# Tuning a minibinder against an adrenodoxin-like protein

The target was an adrenodoxin-like protein, with this sequence: MPKITFVNRDGSEKTVNAPAGLSILEAAHQNDIDLEGACEGSLACSTCHVYVEETWLNKLDEATEDEEDMLDLAFGLTEQSRLGCQIILTEELDGIKVKLPPATRNISV

The starting design was an 81-residue minibinder: GPSPYEIVKRFLDRLAGLGSLSPKLRSHVKILRQHQDEDPEFLEIVLKNLEEAKPGESDEEIFEKVVDDFKRYQRKKRKKR

All structures and binding effects described here were computed, and would need experiments to confirm them.

The binder sat with its helices 2 and 4 against the target. His28, Ile31, Val67 and Lys71 gathered around target Leu73, while basic side chains from helix 4 reached target Glu68, Asp69 and Asp72. Each step mutated the reference, meaning the best design so far, and was compared with it. Residues belong to the binder unless marked as the target's.

## Around the target's acidic helix

His35Tyr, in helix 2, was predicted to be deleterious. The histidine had hydrogen-bonded to the backbone of target Leu73 and rested against target Phe75. With tyrosine, the binder could not be placed reliably; perhaps this arrangement left too little room for the larger ring.

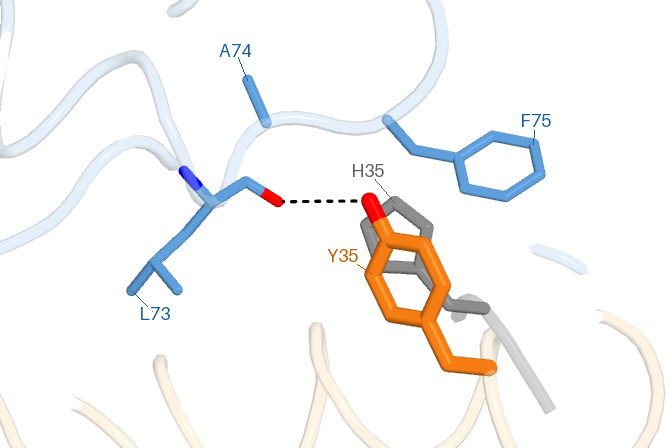
His35Tyr beside target Leu73, Ala74 and Phe75, with the old side chain gray, the new one orange and target residues blue. Here and below, any dashes link polar atoms that lie close in one sampled model; the discussion ignores those that don't recur across predictions.

Arg75Phe, in helix 4, was expected to hurt. Arginine had formed a salt bridge with target Asp72, which an uncharged ring cannot do, and the variant's position on the target became uncertain.

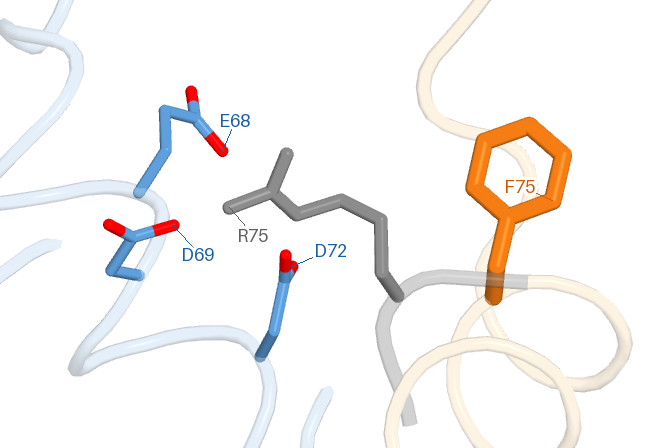
Arg75Phe with target Glu68, Asp69 and Asp72.

Val67Asn, also in helix 4, came out behind in the prediction. Valine had touched target Leu73, and asparagine yielded no dependable model of the complex. A polar amide probably makes a poor neighbor for that leucine.

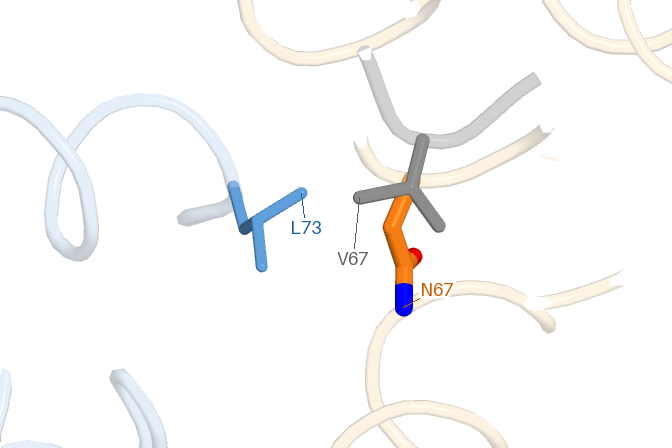
Val67Asn next to target Leu73.

Lys30Tyr, in helix 2, was predicted to be neutral, so lysine stayed. A salt bridge to target Glu36 became a hydrogen bond, and contact moved from target Ile107 and Val109 to target Thr47. The old and new interactions apparently had similar value.

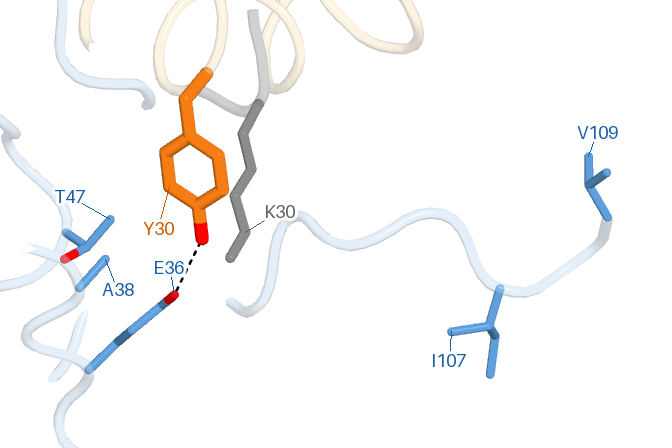
Lys30Tyr among target Glu36, Ala38, Thr47, Ile107 and Val109.

Lys71Glu, in helix 4, was a predicted loss. Lysine had lain against target Asp69, Asp72 and Leu73, pairing its charge with Asp69. Glutamate gave no convincing docked structure, plausibly because both aspartates repelled it.

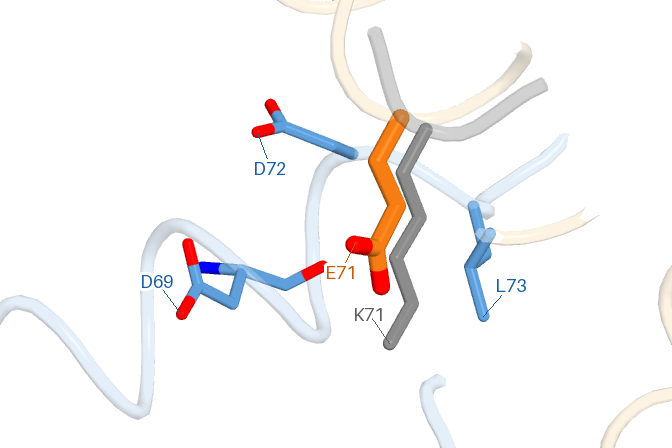
Lys71Glu facing target Asp69, Asp72 and Leu73.

## Helix 4 and the target backbone

Gln74Asn, in helix 4, brought a large predicted gain and became the reference. Asparagine kept the hydrogen bonds to the backbone of target Asp72 and Ala74, though it gave up contact with target Leu77. Elsewhere, Phe70 met target Leu73, Lys77 met target Leu77, and Lys80 reached target Glu79. An amide shorter by one carbon may have let the helix settle closer.

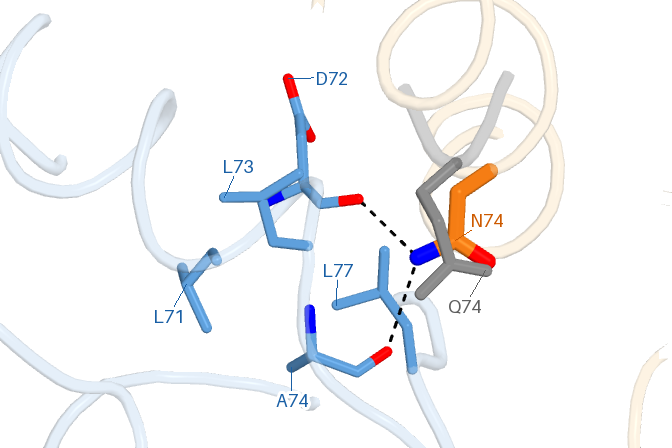
Gln74Asn with target Leu71, Asp72, Leu73, Ala74 and Leu77.

Leu32Tyr + Phe70Ala, spanning helices 2 and 4, was predicted to be very harmful. Both original side chains had touched target Leu73 in the reference, and the variant had no trustworthy placement. Added bulk at 32 or lost hydrophobic surface at 70 could have been responsible.

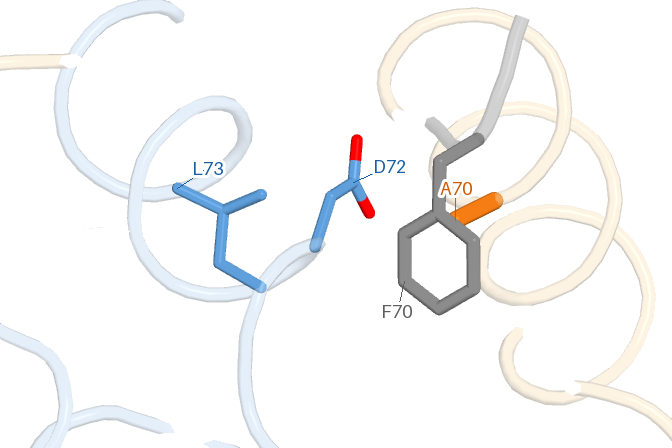
Phe70Ala, one of the paired mutations, near target Asp72 and Leu73.

Asn74Ser came out behind in the prediction. Serine still bonded to the backbone of target Asp72 but not to that of target Ala74, and Lys77 left target Leu77. Arg78 and Lys79 gained interactions with target Glu68, without making up the difference. The small hydroxyl seemed unable to bridge both backbone sites as an amide could.

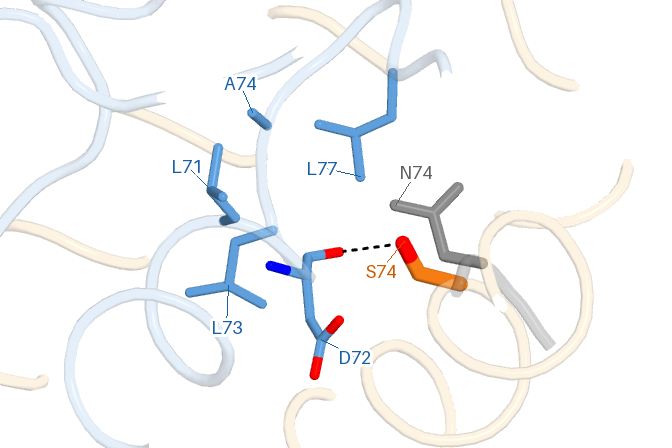
Asn74Ser with target Leu71, Asp72, Leu73, Ala74 and Leu77.

Phe70Lys + Lys71Tyr was expected to hurt badly. The pair replaced an aromatic neighbor of target Leu73 with a charge, and removed the charge that had paired with target Asp69. No reliable binding arrangement emerged, and either mutation could have been the cause.

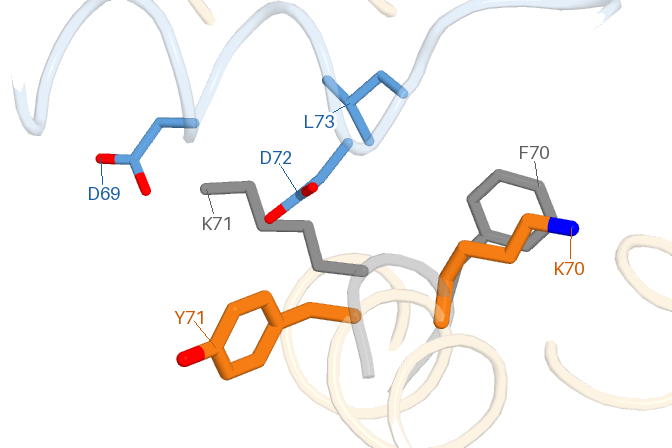
Phe70Lys + Lys71Tyr, overlaid on the reference pose, with target Asp69, Asp72 and Leu73.

## The face against target Leu73

Ile31Ala, in helix 2, was predicted to be beneficial and was carried forward. Isoleucine had touched target Met70 and Leu73, whereas alanine kept only Leu73, and a salt bridge from Lys80 to target Glu79 also disappeared. These lost contacts do not explain the gain, though a smaller side chain may have eased crowding.

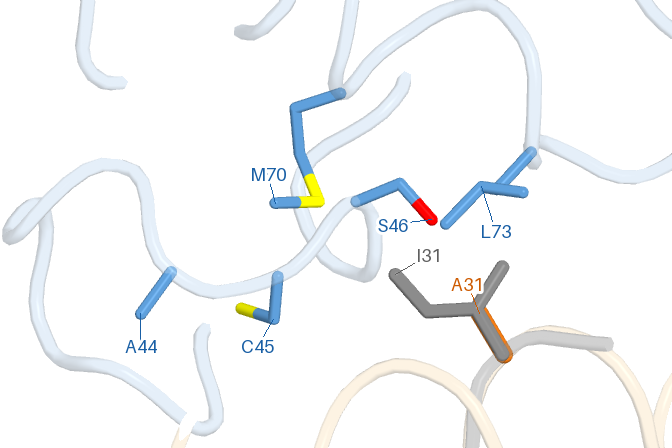
Ile31Ala near target Ala44, Cys45, Ser46, Met70 and Leu73.

Phe70Leu was a large predicted loss. The phenyl ring had leaned on target Leu73, and with leucine the docking became uncertain. Since leucine is also hydrophobic, the ring's size or flat shape probably mattered.

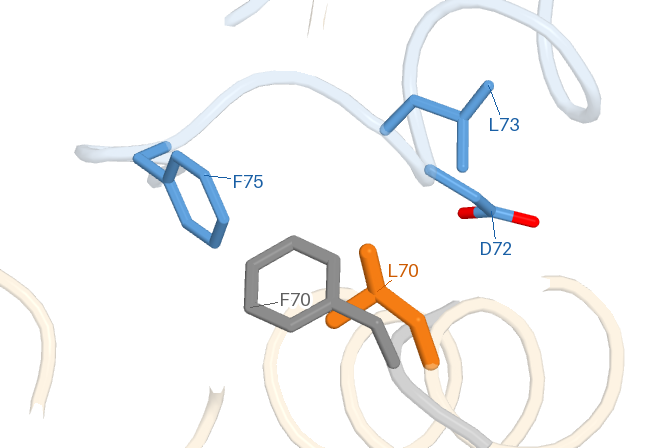
Phe70Leu with target Asp72, Leu73 and Phe75.

His35Tyr + Arg78Ala was predicted to be helpful and became the reference. Tyr35 stayed against target Phe75 and extended its backbone hydrogen bonding from target Leu73 to Ala74 and Phe75. In helix 4, Ala78 gave up arginine's salt bridges to target Glu68 and Asp72 but still touched target Leu77 and Thr78.

The binder also shifted. Ser27 traded its backbone hydrogen bond with target Ala44 for close contact with target Ala44 and Met70, and His28 bonded to target Asp69. Glu38 left target Phe75, and Lys77 left target Leu77. His35Tyr alone had been a predicted loss in the starting design, so its effect probably depended on its surroundings, but neither mutation can be credited separately here.

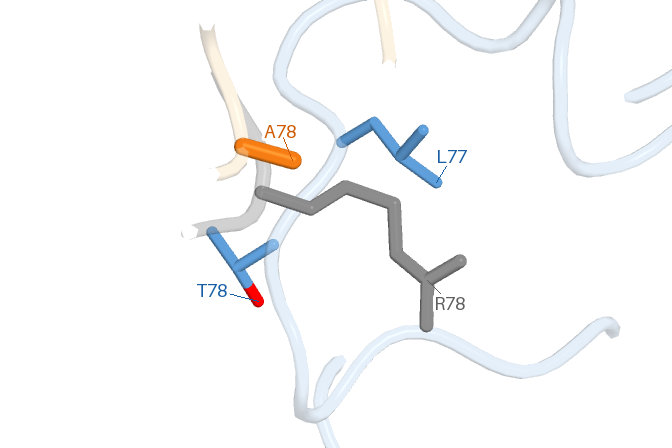
Arg78Ala beside target Leu77 and Thr78, with the old binder overlaid on the new pose.

## Charged and polar positions on both helices

Lys24Arg, in helix 2, was predicted to be harmless but no improvement, and lysine remained. The salt bridge moved from target Asp66 to Asp69, while His28 lost its close packing against target Asp69. Either basic side chain could apparently find an acidic partner.

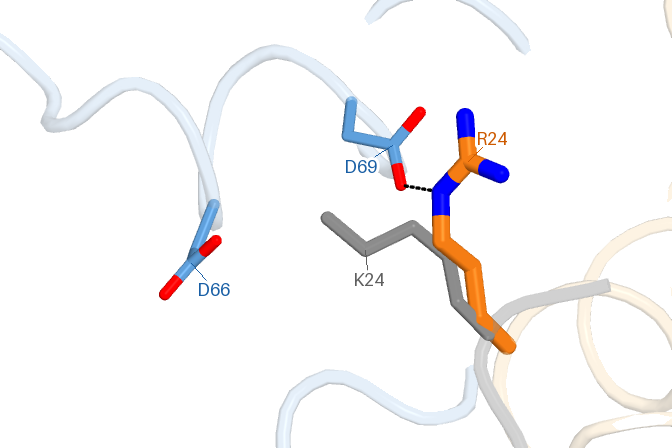
Lys24Arg with target Asp66 and Asp69.

Arg75Glu was predicted to be deleterious. The salt bridge to target Asp72 vanished, glutamate only grazed target Leu77, and His28 eased away from target Asp69. Together with Arg75Phe, this suggested that a positive charge here was valuable.

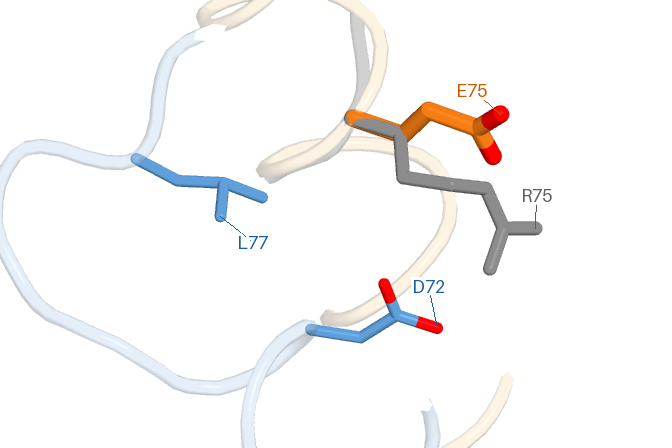
Arg75Glu near target Asp72 and Leu77.

Asp68Ala, in helix 4, was expected to make little difference and was not kept. Neither side chain held a lasting contact with the target, so there was probably little to gain or lose.

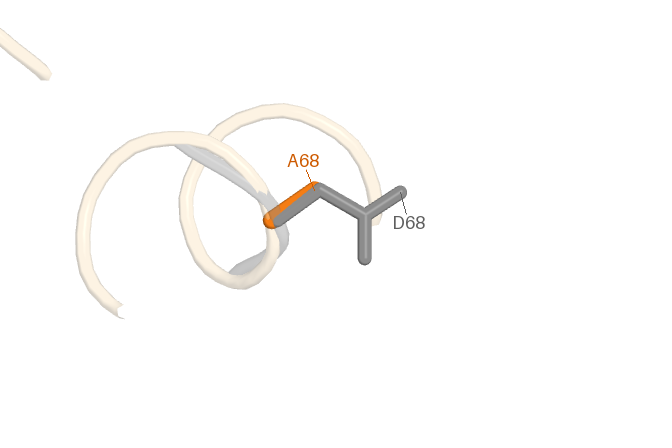
Asp68Ala, with no target residue close enough to be drawn.

Asn74Gln, restoring the original residue, came out far behind in the prediction. The backbone hydrogen bonds survived, but the side chain leaned on target Asp72 instead of Leu77. Ser27, His28 and Phe70 lost packing against target Met70, Asp69 and Leu73, respectively. As before, the longer amide may have held the binder slightly away.

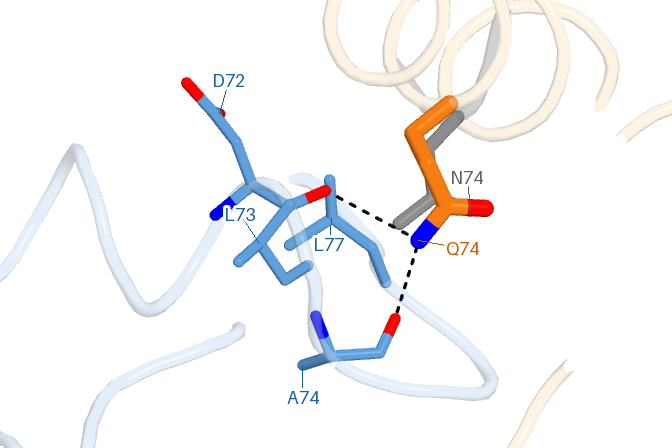
Asn74Gln with target Asp72, Leu73, Ala74 and Leu77.

## What this target wants

The best design carried Ile31Ala + His35Tyr + Gln74Asn + Arg78Ala. It came out far ahead of the start in the prediction, with a confidently modelled interface.

Its sequence was: GPSPYEIVKRFLDRLAGLGSLSPKLRSHVKALRQYQDEDPEFLEIVLKNLEEAKPGESDEEIFEKVVDDFKRYNRKKAKKR

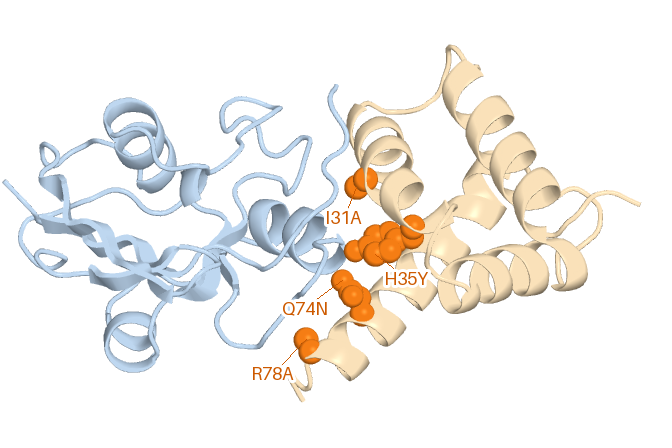
The final complex, with the target pale blue, the binder pale orange and the side chains that differ from the start as orange spheres.

The predictions favored a fitted, largely hydrophobic surface around target Leu73, with phenylalanine rather than leucine at 70, alanine rather than isoleucine at 31, and valine rather than asparagine at 67. At 74 they favored asparagine, which reached the backbone of target Asp72 and Ala74 where serine seemed too short and glutamine too long. Tyr35 added backbone bonds beside target Phe75, but was favored only together with Ala78 in the already modified design.

The target's acidic helix was predicted to prefer positive partners, especially Lys71 for target Asp69 and Arg75 for target Asp72. Positions 24, 30 and 68 tolerated the substitutions tried. The predictions argued against acids at 71 or 75, an uncharged ring at 75, and the loss of the ring at 70.